# Minibinder design against a CENP-V/GFA domain-containing protein

The target was a CENP-V/GFA domain-containing protein from Alphaproteobacteria.

Target sequence: MPKRKTFTGGCLCGNITFRVEGPPVWPHYCSCSMCQKWSGAPAMGWVDFPLAGLAWTRGTPKLVRTPQKSQRGFCPDCGSGLFAQDDGSDTICLTIGVIDQKNSLVPESHSYRGKAPKWLCLAVPEPKSDA

Starting minibinder: SKILEALLPRLEKLFDETAGLGKTEKRKKLESFRKSVNKEHGLTKSEVKKLREILEAIDNVEVFNEEDKIKGKKEAMAEIRKIIKEPDQ

Predicted complex (target, then binder):
């Protein structure tokens, strides 16, 4: 059986930590209006994992409802944004910056790139063609 | 491109299907469409690039309500038609 990769991370203050079993899916940037307003940054980094593989090993995030039938989780003590989740999804989307193994999570795309400030220069590596 | 022009009705439908979806489901539908077109046609290098730009025009539209959908669709389809008409690079 292929080895499942374990990812770990937590919020800035350490009151919330997690462990998540892979595989990671679709590391990406997002510049939608929600991501910009929620983070204060022109883009956020995200990656999906199977929801069933996630365990909060310390604390649990506070939840806020967001548009498009979704929610986001953050640390109420330090403000770190931790995840987004579409209602009813069997996946959870974690913020790359809170993941300890973030160097292995190479962005594949930039969602809502046209909504970012015109001055933003973020490179997305050229995808390997499967054709 | 006659291939890309022929896609216009399917692109309108794709916009309607993806409007208001979360980004993960929207990405899945856009990628499925791209792969399907690639399988159906032998696209030139220029057409592959244009198809990506076309799908990005749909991806860039945020839809939170019906007014967003109407306005966003008009803007996206105008951009798509512009991309199709551009000279090859």
């Amino acid at each position: 059986m292929p080895k499942r990769k374990t990812f770990t991370g937590g919020c800035l203050c350490g009151n919330i930590t997690f462990r998540v079993e892979g595989p990671p899916v679709w590391p990406h940037y997002c510049s939608c209006s929600m991501c910009q307003k929620w983070s204060g940054a022109p883009a956020m980094g995200w990656v999906d994992f199977p929801l069933a593989g996630l365990a909060w090993t310390r604390g649990t995030p506070k939840l806020v409802r967001t548009p498009q039938k979704s929610q986001r989780g953050f640390c109420p003590d330090c403000g770190s944004g931790l995840f987004a989740q579409d209602d009813g999804s069997d996946t959870i989307c974690l913020t790359i910056g809170v993941i300890d193994q973030k160097n292995s999570l190479v962005p594949e795309s930039h969602s809502y790139r046209g909504k970012a400030p015109k001055w933003l220069c973020l490179a997305v590596p050229e995808p390997k063609s499967d054709a | 491109s006659k291939i890309l022009e022929a896609l216009l009705p399917r692109l309108e439908k794709l916009f309607d299907e993806t409007a208001g979806l979360g980004k993960t489901e929207k990405r899945k539908k856009l990628e499925s469409f791209r792969k399907s077109v690639n399988k159906e046609h032998g696209l030139t290098k220029s057409e592959v690039k244009k198809l990506r730009e076309i799908l990005e025009a749909i991806d860039n539209v945020e839809v939170f309500n019906e007014e967003d959908k109407i306005k966003g669709k008009k803007e996206a389809m105008a951009e798509i038609r512009k991309i199709i008409k551009e000279p090859d690079q």

All structures and binding outcomes described here were predicted by a model, not measured.

## Helix 2 and neighbouring contacts

Step 1 was N38->H in the binder's helix 2, where the asparagine had no steady contact with the target. As a result of the swap, predicted affinity was neither gained nor lost. The histidine found no lasting partner either, and the starting design remained the running best.

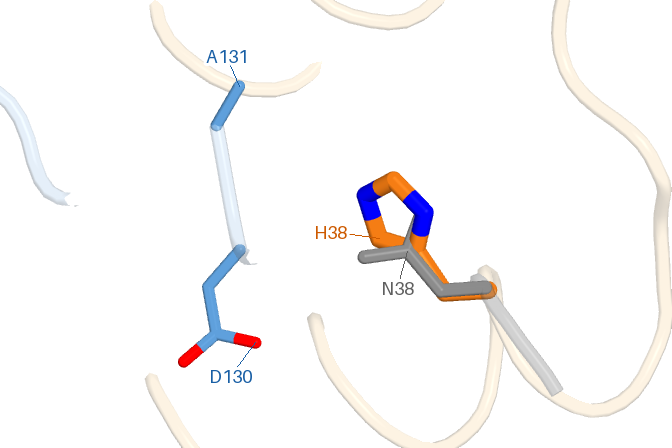
N38->H near target D130 and A131, with the old side chain in gray, the new one in orange and target residues in blue. These views use one predicted model apiece and draw its polar contacts as dashes; some don't hold up in repeat predictions, and the text doesn't count them.

Step 2 was T24->V/E62->S. T24, in helix 2, had hydrogen-bonded to target D48. E62, in the loop after helix 3, had lain against target C32, S33, Y112 and K115, bonding to both the backbone and side chain of S33. The predicted affinity class was severely compromised, and the pair was dropped. The model could not place the variant reliably. Valine lacks threonine's hydroxyl and serine lacks glutamate's reach and charge, so either loss could have mattered.

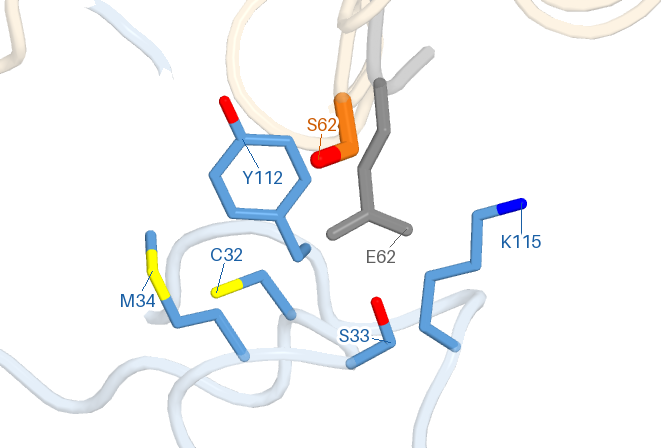
E62->S with target C32, S33, M34, Y112 and K115.

Step 3 was R27->H/D59->H. R27, in helix 2, had rested on target W26, and D59, in helix 3, had bonded to the backbone of target Y112. In the model, the pair seemed to enhance affinity, and it became the running best. Both histidines packed against W26. H59 also packed against and bonded to target S111, and reached Y112 through its own backbone. Elsewhere, the backbones of binder G22 and T24 gained bonds to target Q68 and D86, respectively, while binder N60 lost its bonds to target R113 and G114. Flat rings may have suited the tryptophan, but neither swap could be credited separately.

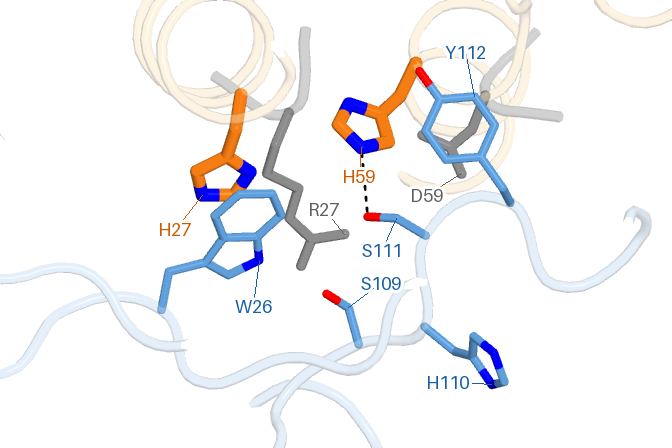
R27->H and D59->H with target W26, S111 and Y112.

Step 4 was T24->V/K28->R/E31->D, all in helix 2. T24 had bonded to target D48 and D86. K28 had bonded to target S89 and T91 and formed a salt bridge with D90, while E31 had no regular partner. One would expect this variant to bind more weakly than the running best, and it was not kept. V24 packed against target D48 and C93 without hydrogen bonds, R28 retained only the salt bridge, and D31 stayed unengaged. The backbone bond between binder G22 and target Q68 also disappeared. Losing polar contacts along this acidic patch probably contributed.

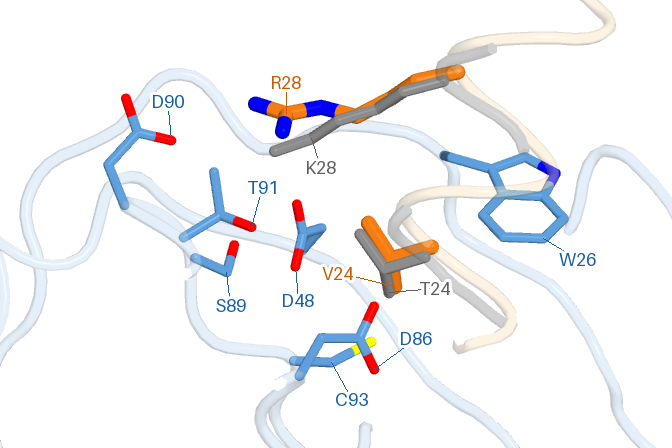
T24->V and K28->R with target D48, D86, S89, D90, T91 and C93.

Step 5 tried N38->H on the updated running best, where N38 still had no steady partner. The predicted strength of binding persisted at about the same level, and the swap was set aside. H38 now leaned on A131, the target's last residue, but this peripheral contact apparently added little.

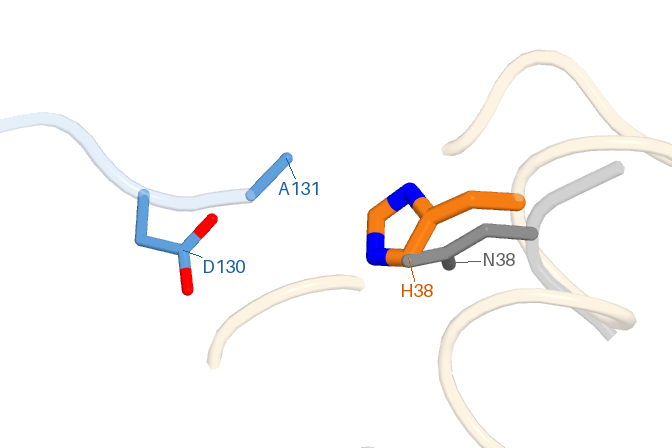
N38->H with target D130 and A131.

## The loop after helix 3 and the start of helix 2

Step 6 was E62->R. The glutamate had packed against target C32, Y112 and K115, bonded to S33 and, in this design, formed a salt bridge with K115. What the swap produced in the model was much weaker binding, and it was discarded. No trustworthy bound arrangement emerged. Arginine would put a positive charge beside K115 and could not accept hydrogen bonds from S33 as a carboxylate does, which probably explained the loss.

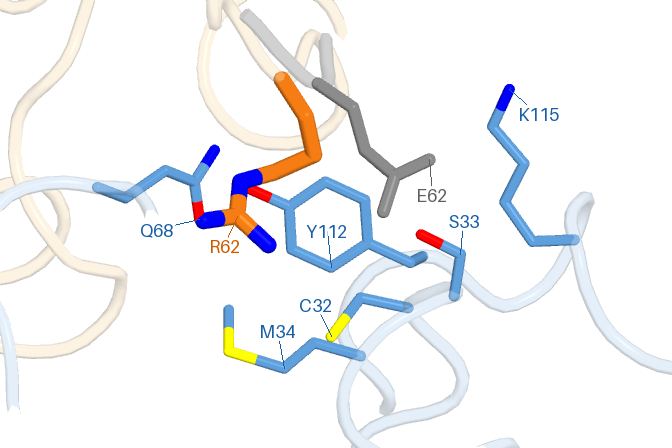
E62->R, laid onto the earlier design's pose, with target C32, S33, Y112 and K115.

Step 7 was K23->V/H59->I/E62->V. K23, in helix 2, had lain across target W26, H28 and C30 and bonded to H28. H59 had touched target W26, S111 and Y112, and E62 had held target S33 and K115. As a result of these swaps, much of the predicted affinity was lost, and none was kept. The model again found no dependable placement. Branched hydrocarbon side chains could not reproduce the polar bonds, though the damage could not be assigned to one position.

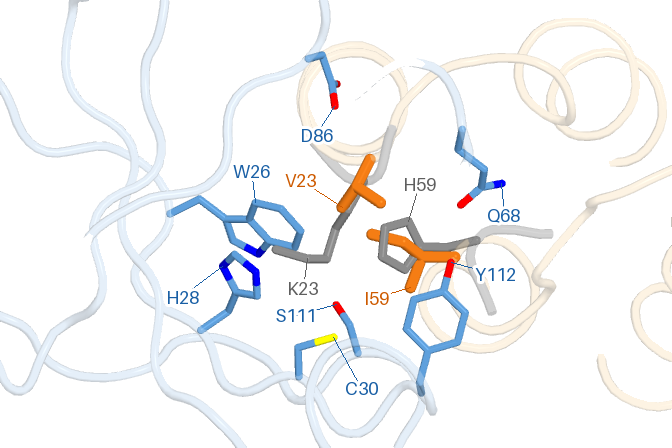
K23->V and H59->I with target W26, H28, C30, S111 and Y112.

Step 8 was E25->N in helix 2. E25 had packed against and bonded to target D86 and S89, with its negative charge close to that of D86. The predicted affinity class improved, and the swap joined the running best. N25 kept the packing and its own backbone bond to D86, and added a bond to the backbone of target D87. A neutral amide probably relieved the repulsion while still making hydrogen bonds. The gain came even though binder T24 lost contact with target D48, suggesting that this contact was dispensable.

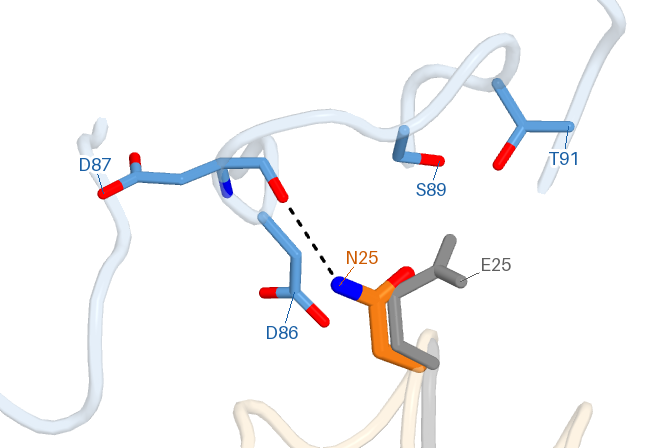
E25->N with target D86, D87, S89 and T91.

## Helix 3 and the flanking contacts

Step 9 was N38->H/V48->A/H59->D. N38 had no steady contact, and V48, in helix 3, only grazed target D130. H59 had packed against target W26 and S111 and bonded to S111 and Y112. The combination seemed to enhance predicted affinity, and all three swaps were carried forward. H38 bonded to the backbone of target D130 and packed against A131, A48 settled against D130, and the restored D59 bonded to the backbone of Y112. Binder K26, H27 and R34 gained bonds to target Y112, W26 and D130, respectively, while binder R52 lost a salt bridge to D130.

The smaller alanine may have let the target's tail approach more closely, but no swap was isolated, and N38->H alone had made little difference in earlier designs. Histidine at binder position 59 was evidently not required.

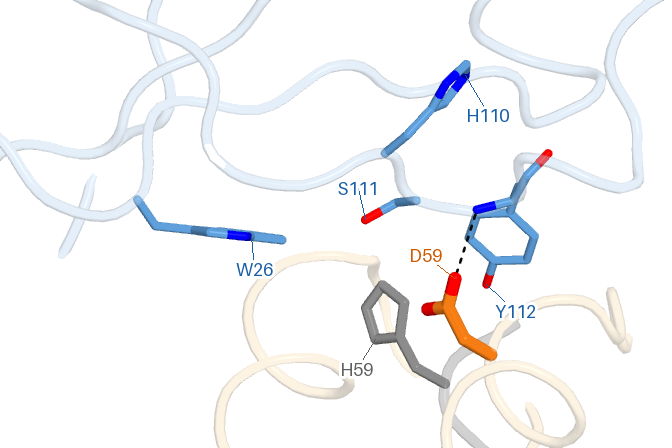
H59->D with target W26, H110, S111 and Y112.

Step 10 was K45->H/D59->S/E62->F. K45, in helix 3, had brushed target D130, D59 had bonded to the backbone of target Y112, and E62 had occupied its site by target S33 and K115. One would expect this variant to bind far more weakly than the running best, which stayed in place. The model gave no convincing complex. Phenylalanine's inability to bond to S33 was a likely cause, although the other swaps may have contributed.

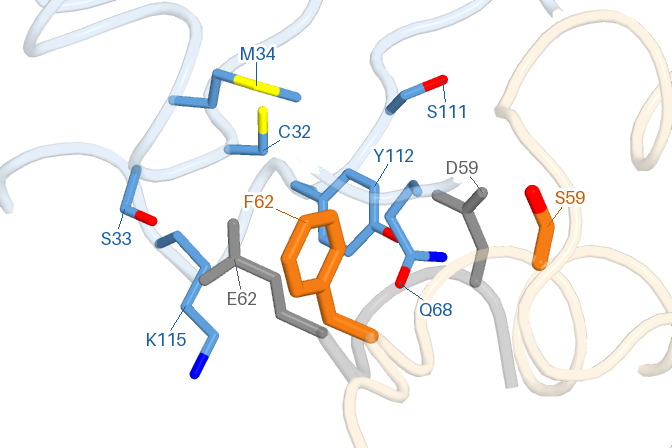
D59->S and E62->F with target C32, S33, S111, Y112 and K115.

Step 11 was G22->T/K28->N/N60->W. G22, in the loop before helix 2, had shared a backbone-to-backbone bond with target Q68. K28 had only skimmed target S89, D90 and T91, and N60, in helix 3, had bonded to the backbones of target R113 and G114. The predicted strength of binding shrank sharply, and the variant was dropped. The binder shifted on the target. T22 bonded to target D86 in place of Q68, N28 had no steady contact, and W60 lay on target Y112, R113 and G114 without hydrogen bonds. Binder T24 and N25 lost their backbone bonds to D86. Added bulk at position 22 or 60 may have pushed the binder out of register.

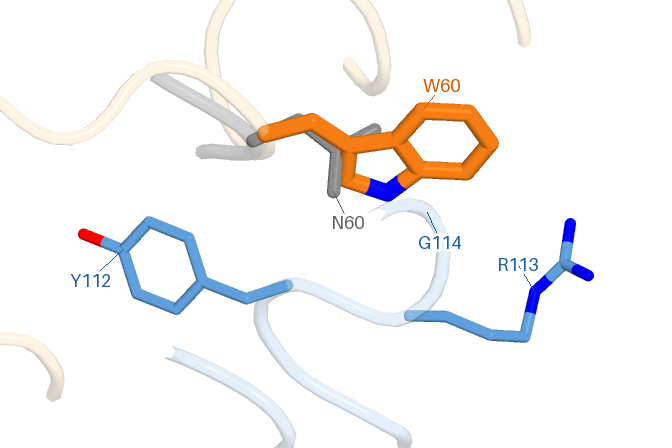
N60->W with target Y112, R113 and G114.

## The loops and adjoining helix ends

Step 12 was L21->M in the loop before helix 2, where leucine had made only glancing contact with target Q68. What this produced was weaker predicted binding, so L21 stayed. Methionine touched Q68 just as lightly, and the contacts did not explain the result.

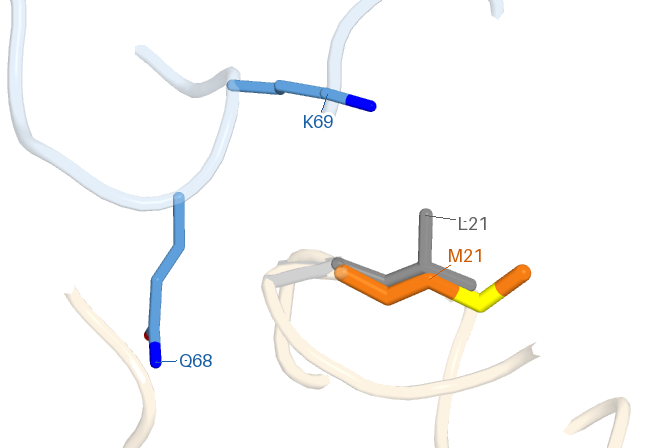
L21->M with target Q68 and K69.

Step 13 was E62->N. The glutamate had packed among target C32, S33, Y112 and K115 and bonded to S33. As a result of the swap, predicted affinity was largely lost, and E62 was retained. N62 packed against and bonded to Y112 but no longer reached the others. Binder K26 and H27 lost their bonds to target Y112 and W26, and new bonds from binder T24, D59 and N60 did not compensate. Polarity alone apparently fell short without glutamate's length and negative charge.

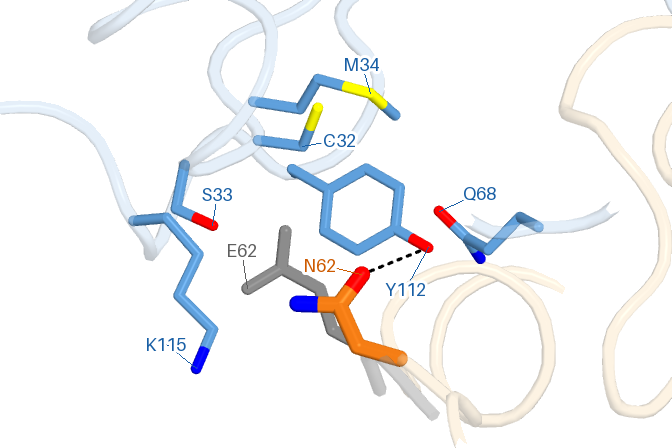
E62->N with target C32, S33, Y112 and K115.

Step 14 was D59->Y, replacing the aspartate that had bonded to the backbone of target Y112. The predicted affinity class was compromised, and the swap was not kept. Y59 packed against target W26, S111 and Y112 and bonded to Y112 through its own backbone. However, binder K26 lost its bond to Y112, and binder K23 lost target H28 and W46 while coming near the like charge of target R72. Since the smaller histidine had been accommodated at position 59, tyrosine's greater size may have disturbed these neighbours.

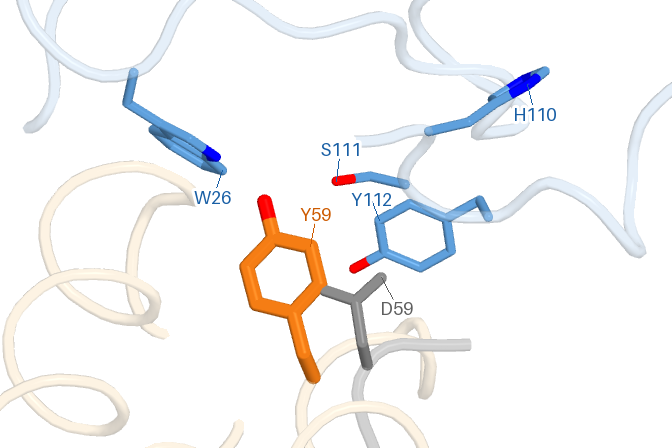
D59->Y with target W26, H110, S111 and Y112.

Step 15 was G20->E/K23->L. G20, in the loop before helix 2, had lightly touched target Q68 and K69. K23 had bonded to target H28 and packed against C30 and W46. The pair seemed to diminish predicted affinity greatly and was discarded. E20 merely grazed K69. L23 lay against target M34 and Y112, with a backbone bond to D86, leaving the lysine's site behind. Loss of the lysine's reach and amino group was a plausible cause, although replacing the glycine could also have strained the loop.

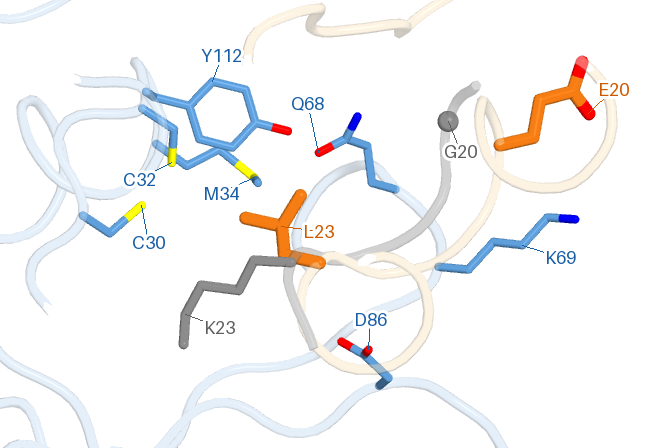
G20->E and K23->L with target C30, M34, K69, D86 and Y112.

Step 16 was G22->L, at the glycine whose backbone had bonded to that of target Q68. One would expect this variant to bind much more weakly than the running best, and it was not adopted. The model could not settle on a bound position. Together with the threonine variant in step 11, this suggested that the close backbone approach left little room for a side chain, or needed glycine's flexibility.

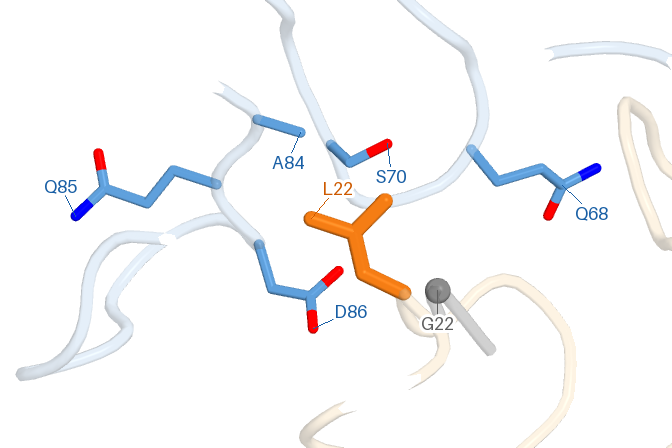
G22->L with target Q68, S70, A84, Q85 and D86.

## What the target wants

The best design overall came from step 9 and differed from the start by E25->N/R27->H/N38->H/V48->A. It was predicted to bind far better than the starting design, with a confidently modelled interface.

Final minibinder: SKILEALLPRLEKLFDETAGLGKTNKHKKLESFRKSVHKEHGLTKSEAKKLREILEAIDNVEVFNEEDKIKGKKEAMAEIRKIIKEPDQ

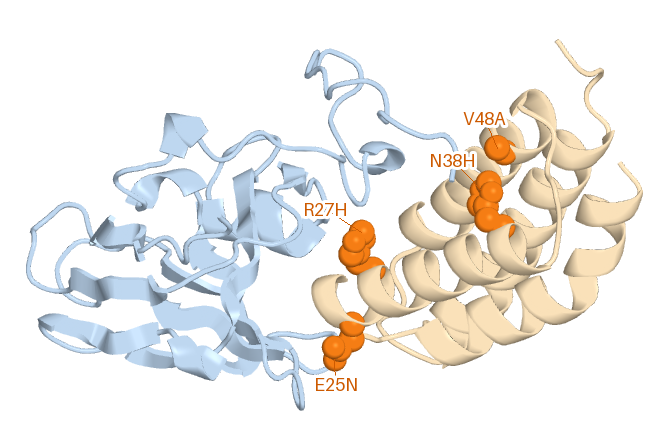
The final complex, with the target in pale blue, the binder in pale orange and the side chains that differ from the start as orange spheres.

The predictions most clearly favored glutamate at binder position 62, bonded to target S33 and close to K115, and glycine at 22, against the backbone of target Q68. Every replacement at either position came with a large predicted loss, including single swaps. Beside target D86 and D87, they favored neutral asparagine over glutamate at binder position 25. They also preferred leucine to methionine at 21, for no visible reason.

Combined swaps gave less direct support for binder K23 against target H28, C30 and W46, binder T24 by target D86, and binder H27 on target W26. The same held for binder D59 and N60 along the backbone of target Y112 to G114, and for binder H38 and A48 at the target's tail.

Overall, the predictions favored polar groups that reached the target's backbone and small side chains where the chains ran close. They argued against like charges beside target D86 or K115, hydrophobic replacements for the binder's polar anchors, and large aromatic rings at binder positions 59 and, less certainly, 60.